# Shaping a nanobody against a BadM/Rrf2 family regulator

The target is a BadM/Rrf2 family transcriptional regulator from Cytophagales, and the binder is a nanobody. Every structure and binding outcome here is a computer prediction, with nothing measured.

Target sequence: MFSKACEYALKIMIYLFSVQSEGNLAGLKEVAKAIDSPEAFTAKILQVLVRAGLLQSLRGPSGGFRVVDRPITMLEVVIAIDGDRIVKNCVLGLEECSSSHPCPAHDKFMAIRDHLKGVLTTTQLKELKSGLIAGNRFLKL

Starting nanobody: QLQLVESGGGLVQAGGSMRLSCAASRNITAYVLGWHRQAPGKQRELVAKIKVKRPDYADSVKGRFTISRDNTKNTVYLQMNSLKVEDTAVYYCAAVDIFYGELYWGQGTQVTVSS

The predicted pose of the binder on its target:
Amino acid sequence: MFSKACEYALKIMIYLFSVQSEGNLAGLKEVAKAIDSPEAFTAKILQVLVRAGLLQSLRGPSGGFRVVDRPITMLEVVIAIDGDRIVKNCVLGLEECSSSHPCPAHDKFMAIRDHLKGVLTTTQLKELKSGLIAGNRFLKL
Amino acid sequence: QLQLVESGGGLVQAGGSMRLSCAASRNITAYVLGWHRQAPGKQRELVAKIKVKRPDYADSVKGRFTISRDNTKNTVYLQMNSLKVEDTAVYYCAAVDIFYGELYWGQGTQVTVSS
């Protein structure tokens, strides 16, 4: 479903959020290592996330990337990387379905697409870190 | 799959020091790492954990034990000072993946503190 860039972007957001919750920031080299991705590819994704207003870049020795102080949904991250292609495109690989160029199953695929969009819109970044929260609970006992 | 191998355990006299090491089979940067221990007849308990950078300790070991991590060597350490007989236990290395929440355990290493 998600592109590789989108998967890495979600991991980047999760990692940066977890570092930030500890009062720290992470730079390009640390982020790339954390998500197991080349620095050049990681840098491109970070730039996209900054331009989309999901991250801020802070300079200086204690600088790095900061997740903005507002609720962020999975959908916002997906749109920042892949645009809204996943939620708007027809399942059959046709050009975007519309009332002027409907595909053979337009109404059925619109319902599927709208359901998927609903899920992505309601899932927040804090829900994605549930594995981290579970691990913290376990390591506390 | 992440594999964890502890080393450094053994016999030590009370008041002594010991350092445990835990080698991971892959990059640990995105893991929460910790040490648990299990004394005979007791439940396994958290001793120390280190998230990305911040350590946290059980009250019973605070000030005596220090957890650290070296991500370049894929290793986590537990420095144990001023050891007490009640520190006698099997010590387990643990790791939790922050993306998926999967928990991994080492085999454990025996620490015995004699008076």

Residues are numbered sequentially along each chain, without an antibody numbering scheme.

The starting design engages the target with all three binding loops. In CDR1, Asn27, Thr29 and Ala30 lie against a patch formed by target Tyr15, Lys33 and Ala34. In CDR2, Val52, Lys53 and Arg54 make backbone hydrogen bonds to target Glu22, and Lys53 forms a salt bridge with target Glu30. In CDR3, Ile98, Phe99 and Tyr100 cover the target helix bearing Lys11, Ile14 and Tyr15. Binder Val96, Leu103 and several framework residues meet the target's C-terminal stretch around Phe138 and Leu139.

Each round applies a set of replacements to the incumbent, the best design so far.

Round 1. Leucine in place of Ala30, arginine in place of Lys51 and tryptophan in place of Phe99 make predicted binding far weaker. The variant has no reliable pose. Ala30 and Phe99 both sit against target Tyr15 in the incumbent, so enlarging them together may crowd that ring.

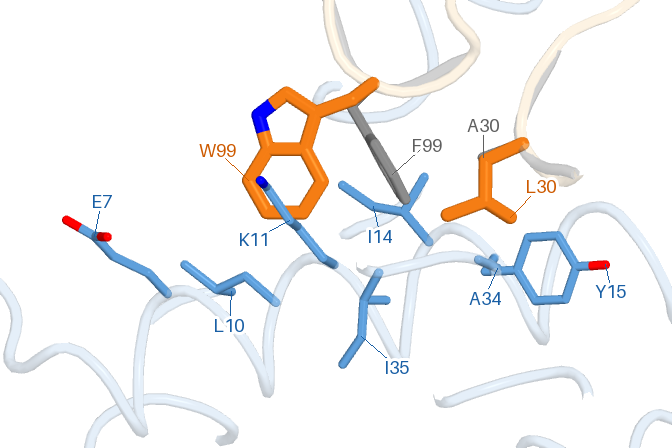
Tryptophan in place of Phe99 and leucine in place of Ala30, overlaid on the earlier pose, with old side chains gray, new ones orange and target residues, including Lys11, Tyr15 and Ala34, blue. In every panel, a dashed line is a polar contact in that particular model; the text follows the consensus of the predictions, so the two can differ.

Round 2. Glutamate in place of Val52, isoleucine in place of Val96 and tryptophan in place of Tyr100 bring a large predicted loss. The new contacts are uncertain. Glutamate would put a charge where valine meets target Tyr15 and Val19, and tryptophan may not reproduce tyrosine's hydrogen bond to target Lys11.

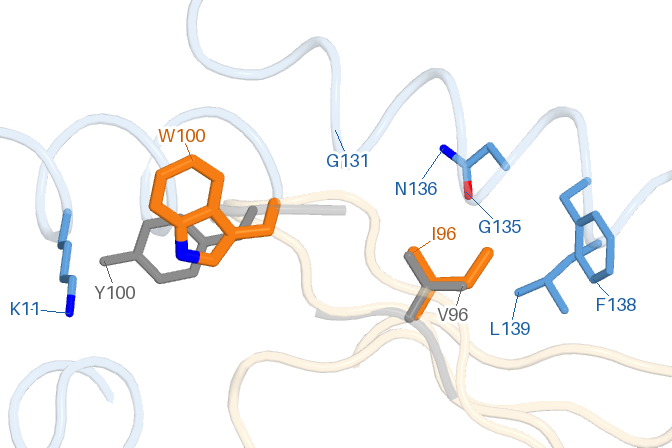
Isoleucine in place of Val96 and tryptophan in place of Tyr100, overlaid on the earlier pose near target Lys11, Phe138 and Leu139.

Round 3. Glycine in place of both Ala30 and Val32, with lysine in place of Arg54, is favored by the calculation and gives a new incumbent. The glycines give up most of their predecessors' packing. Lys54 keeps the backbone hydrogen bond to target Glu22 and now also rests against it, while binder Val52 gains packing with target Ser18 and Glu22. A smaller CDR1 surface may let CDR2 settle closer.

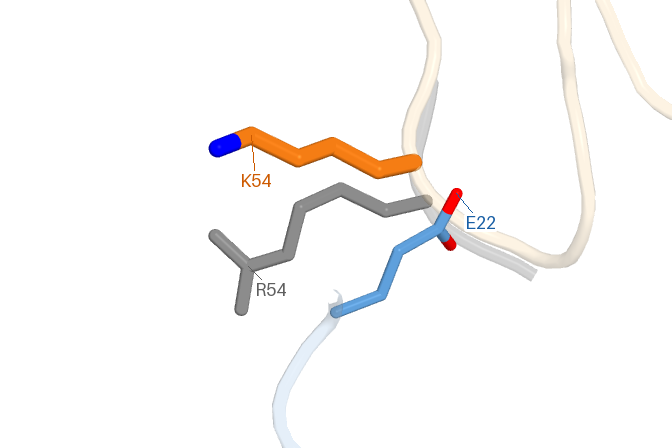
Lysine in place of Arg54, beside target Glu22.

Round 4. Tryptophan in place of both Gly30 and Leu33, with phenylalanine in place of Ile98, is expected to hurt badly. No dependable pose emerges. Gly30 only grazes target Ala34, but that need not mean an indole ring fits, and phenylalanine may disturb Ile98's fit against target Tyr15.

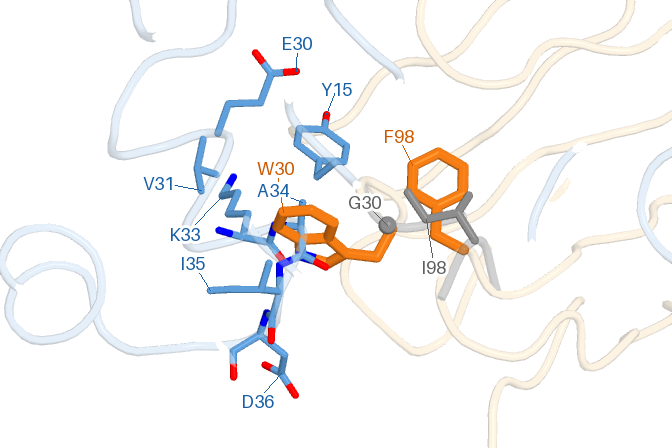
Phenylalanine in place of Ile98 and tryptophan in place of Gly30, overlaid on the earlier pose near target Tyr15 and Ala34.

Round 5. With methionine in place of Thr29, histidine in place of Lys54 and tyrosine in place of Val96, predicted binding is much weaker. Methionine adds contact with target Glu30, and histidine keeps the hold on target Glu22. However, binder positions 96 and 36 lose target Leu141, and binder Val52 loses target Ser18. The bulkier side chains may be nudging the interface apart.

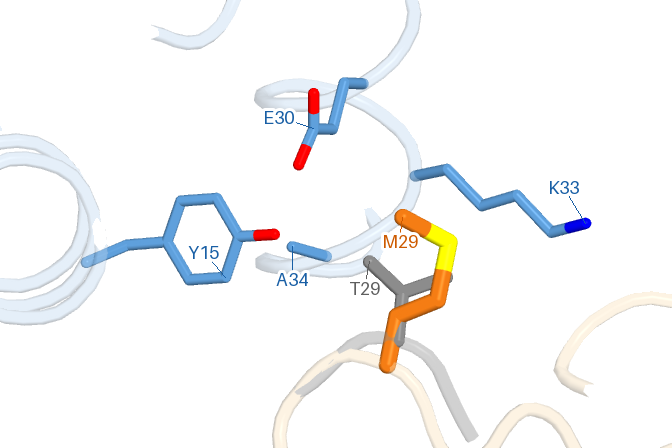
Methionine in place of Thr29, near target Tyr15, Glu30, Lys33 and Ala34.

Round 6. Lysine in place of Thr29, asparagine in place of Leu33 and threonine in place of Ile98 are strongly disfavored. The variant cannot be placed with confidence. Lysine would bring a like charge beside target Lys33, and threonine offers target Tyr15 less nonpolar surface than isoleucine does.

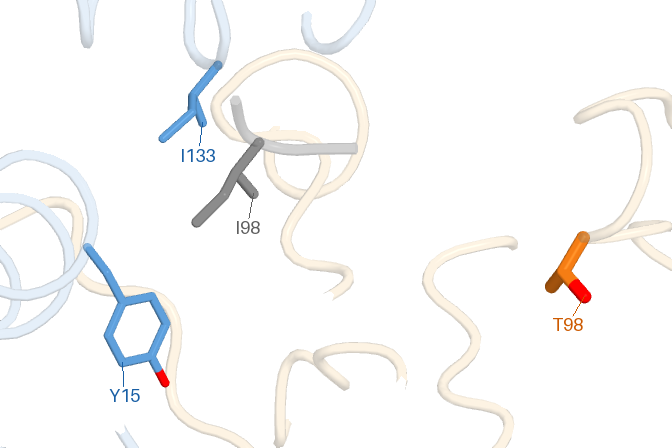
Threonine in place of Ile98, overlaid on the earlier pose near target Tyr15 and Ile133.

Round 7. Tyrosine in place of both Leu33 and Val96, with asparagine in place of Lys53, produces a large predicted loss. The pose is uncertain, but both new rings may compete for space near target Phe138 and Leu141, where valine fits. Asparagine also shortens the side chain that reaches target Asn24.

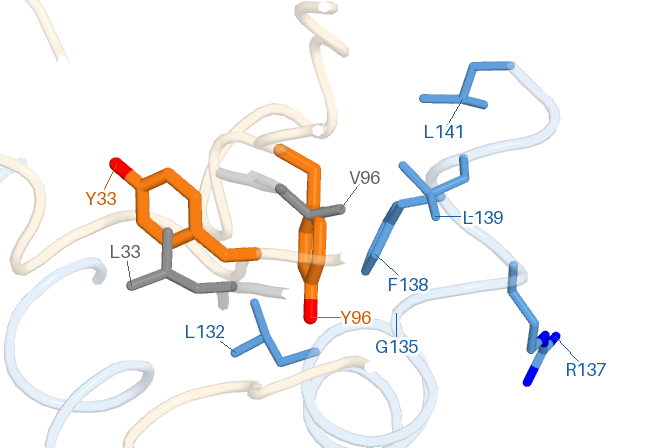
Tyrosine in place of Val96 and Leu33, near target Phe138, Leu139 and Leu141.

Round 8. Glutamate in place of Gly30, phenylalanine in place of Ile98 and lysine in place of Leu103 sharply weaken predicted binding. There is no trustworthy pose to inspect. Charges would land beside target Ala34 and Leu141, nonpolar residues that offer little compensation for lost water, and phenylalanine again alters the fit against target Tyr15.

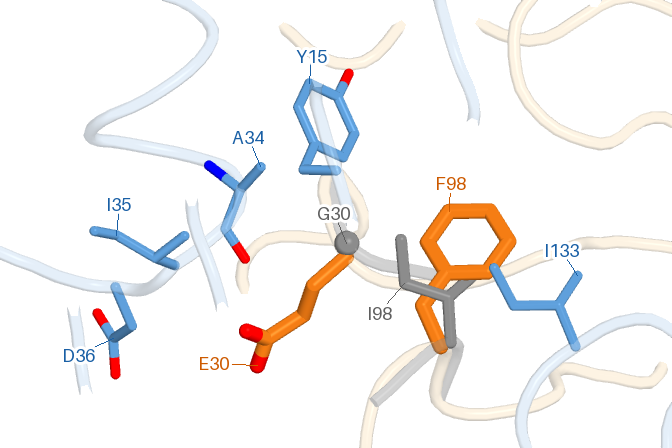
Phenylalanine in place of Ile98 and glutamate in place of Gly30, overlaid on the earlier pose near target Tyr15, Ala34 and Asp36.

Round 9. Proline in place of Thr29, tyrosine in place of Val52 and alanine in place of Gly101 are heavily disfavored. The binding geometry is unresolved. Tyrosine may be too large for valine's site among target Ser18, Val19 and Glu22, while adding proline and removing glycine both restrict loop shape.

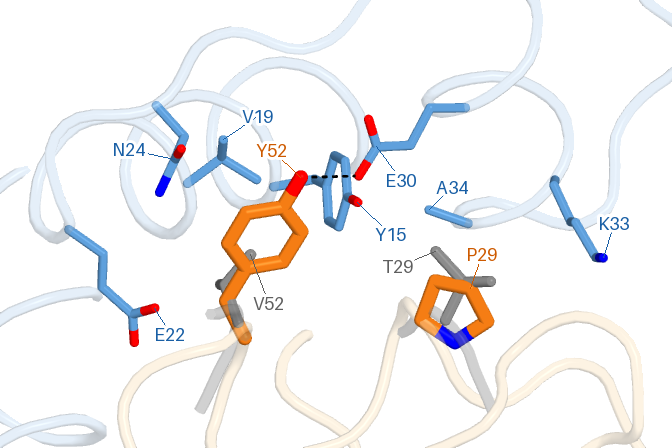
Tyrosine in place of Val52 and proline in place of Thr29, near target Val19, Glu22, Lys33 and Ala34.

Round 10. Isoleucine in place of Lys49, leucine in place of Val52 and glutamine in place of Tyr100 are expected to hurt greatly. No clear pose results. Glutamine removes the ring lying against target Lys11. Leucine remains nonpolar but branches farther from the backbone than valine, which may fit poorly beside target Val19.

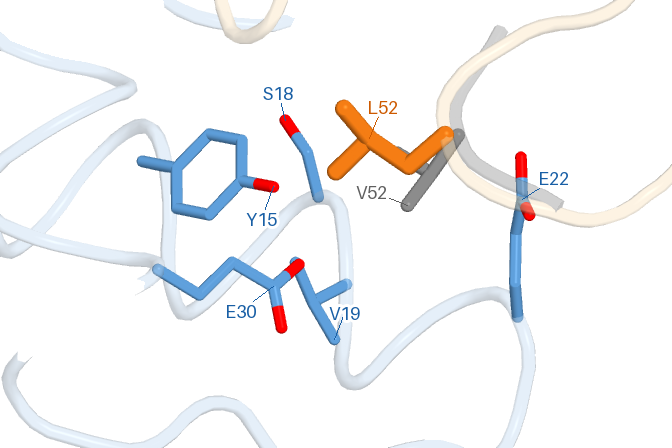
Leucine in place of Val52, overlaid on the earlier pose near target Ser18, Val19 and Glu22.

Round 11. Alanine in place of Val52, glutamine in place of Gly101 and tyrosine in place of Leu103 give a steep predicted loss. The new contacts cannot be read reliably. Alanine probably underfills the site by target Ser18 and Val19, while the other replacements add bulk near the target's C-terminal stretch.

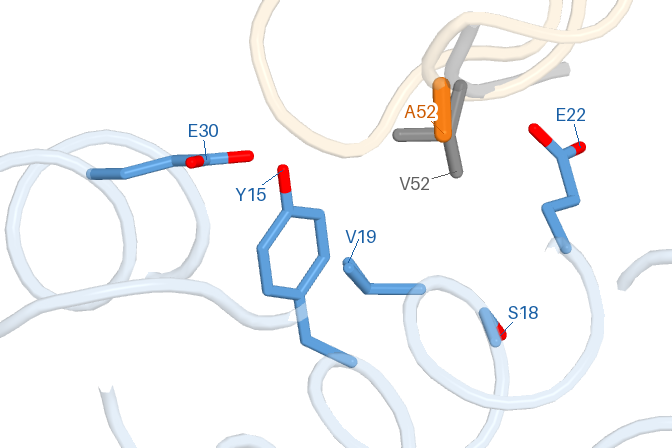
Alanine in place of Val52, overlaid on the earlier pose near target Tyr15, Ser18 and Val19.

Round 12. With leucine in place of both Lys51 and Val96, and threonine in place of Glu102, predicted binding is stronger, and the variant becomes the incumbent. Lys51 sits close to target Lys129, so leucine plausibly relieves repulsion while keeping contact with target Ile133. Leu96 retains target Phe138 but not Leu141, and binder position 102 has no steady contact before or after. No single replacement can be given the credit.

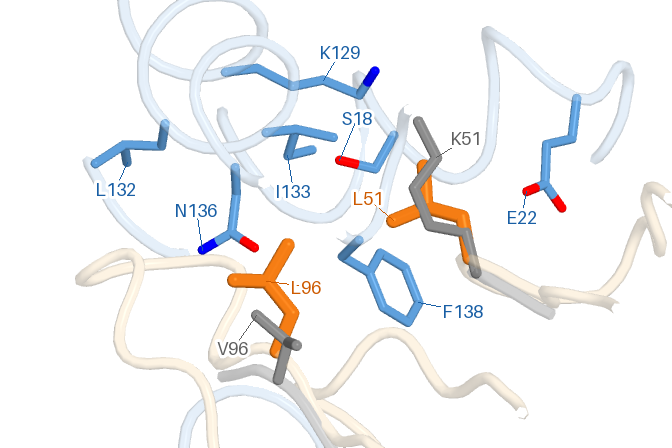
Leucine in place of Lys51 and Val96, near target Lys129, Ile133 and Phe138.

Round 13. Alanine in place of Gly30, lysine in place of Leu51 and arginine in place of Lys54, all returns to starting residues, are disfavored. Alanine regains packing with target Ala34, and Lys51 meets target Glu22 instead of Ile133. Elsewhere, binder Lys49 and Leu96 lose target Phe138, and binder Leu46 loses target Leu141. That looser hold on the C-terminal stretch may explain the result.

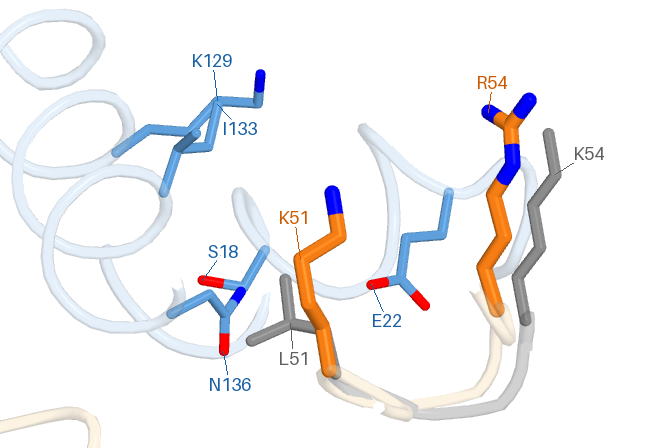
Lysine in place of Leu51 and arginine in place of Lys54, near target Glu22, Lys129 and Ile133.

Round 14. Alanine in place of Gly30, tyrosine in place of Leu51 and isoleucine in place of Val52 yield a predicted gain and are carried forward. Isoleucine keeps valine's branching next to the backbone and its hydrogen bond to target Glu22, while trading target Val19 for Tyr15. Ala30 rests on target Ala34, and binder Thr29 and Lys53 regain target Tyr15 and Asn24, respectively. Tyr51 only brushes the target, so better packing around target Tyr15 seems the likelier explanation.

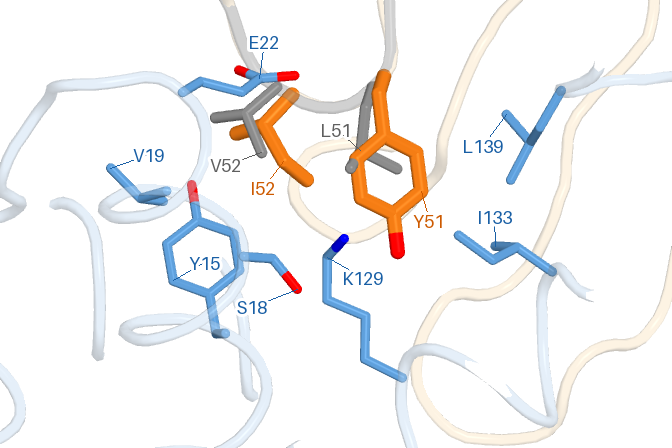
Isoleucine in place of Val52 and tyrosine in place of Leu51, near target Tyr15, Ser18, Glu22 and Lys129.

Round 15. Phenylalanine in place of Lys49, serine in place of Lys54 and methionine in place of Tyr57 leave predicted binding far weaker. The pose is unreliable. Serine removes a long, positive side chain from beside target Glu22, which may matter. Lys49 and Tyr57 have little or no target contact, so the contacts say little about their part.

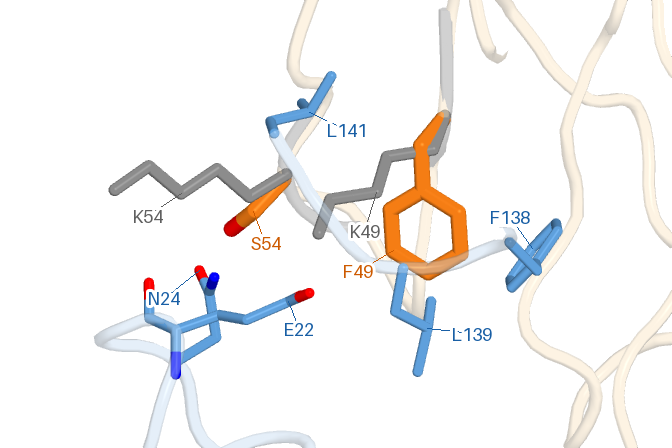
Phenylalanine in place of Lys49 and serine in place of Lys54, overlaid on the earlier pose near target Glu22 and Phe138.

Round 16. Arginine in place of Asn27, glutamate in place of Thr29 and tyrosine in place of Lys53 are strongly disfavored by the calculation. No convincing pose is found. Tyrosine cannot make Lys53's salt bridge to target Glu30, and arginine may forfeit Asn27's hydrogen bond to the backbone of target Lys33.

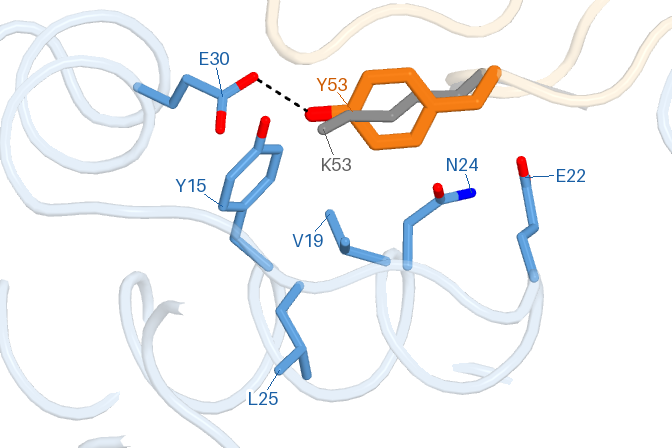
Tyrosine in place of Lys53, near target Glu22, Asn24 and Glu30.

Round 17. Glutamine in place of Asn27, methionine in place of Leu33 and lysine in place of Phe99 cause a large predicted loss. The variant's placement is uncertain. Phe99 nestles among target Lys11, Ile14, Tyr15 and Ala34, so lysine would probably sacrifice aromatic packing and bring two positive charges together.

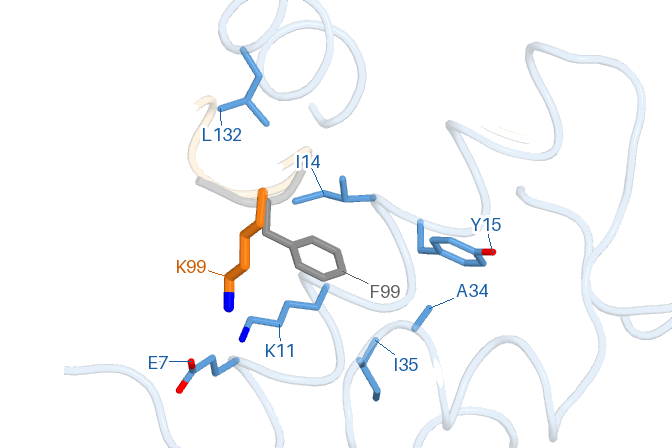
Lysine in place of Phe99, overlaid on the earlier pose near target Lys11, Ile14 and Tyr15.

The best design overall comes from round 14, with a confidently modelled interface and far stronger predicted binding than the start. It carries glycine in place of Val32, tyrosine in place of Lys51, isoleucine in place of Val52, lysine in place of Arg54, leucine in place of Val96 and threonine in place of Glu102.

Final nanobody: QLQLVESGGGLVQAGGSMRLSCAASRNITAYGLGWHRQAPGKQRELVAKIYIKKPDYADSVKGRFTISRDNTKNTVYLQMNSLKVEDTAVYYCAALDIFYGTLYWGQGTQVTVSS

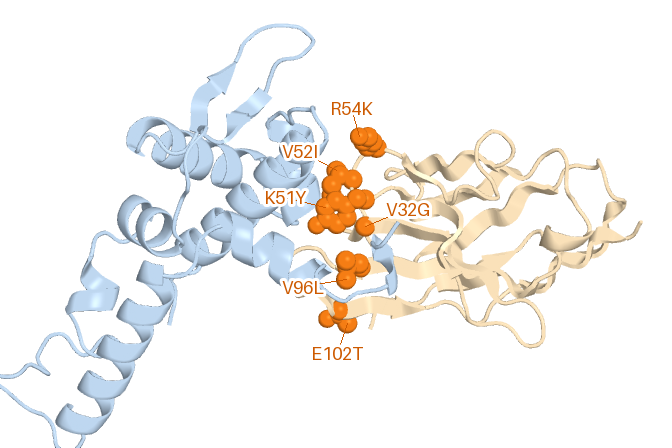
The whole final complex, with the target pale blue, the binder pale orange and side chains that differ from the start shown as orange spheres.

What does this target want from a binder? Because replacements always come in groups, the preferences at single positions are inferences. The predictions favor close packing around target Tyr15, supplied by binder Thr29, Ile52, Ile98 and Phe99. At binder position 52 they favor a nonpolar, beta-branched side chain, valine or isoleucine. Alanine, leucine, tyrosine and glutamate there all appear in large predicted losses. At binder position 30 they favor something small, glycine or alanine.

Around that center, the favored design keeps its polar anchors. Binder residues 52 to 54 make backbone hydrogen bonds to target Glu22, with positive Lys53 and Lys54 beside target Glu30 and Glu22. Binder Asn27 and Asn71 hydrogen-bond to target Lys33, and binder Tyr100 to target Glu7 and Lys11. Leucines at binder positions 46, 96 and 103 cover target Phe138 and Leu141.

The predictions argue against bulk or charge at binder position 30, tyrosine at 96, lysine at 51 near target Lys129, and changes to the CDR3 run from Ile98 to Gly101. They favor keeping those anchors and making modest adjustments to the nonpolar packing beside them.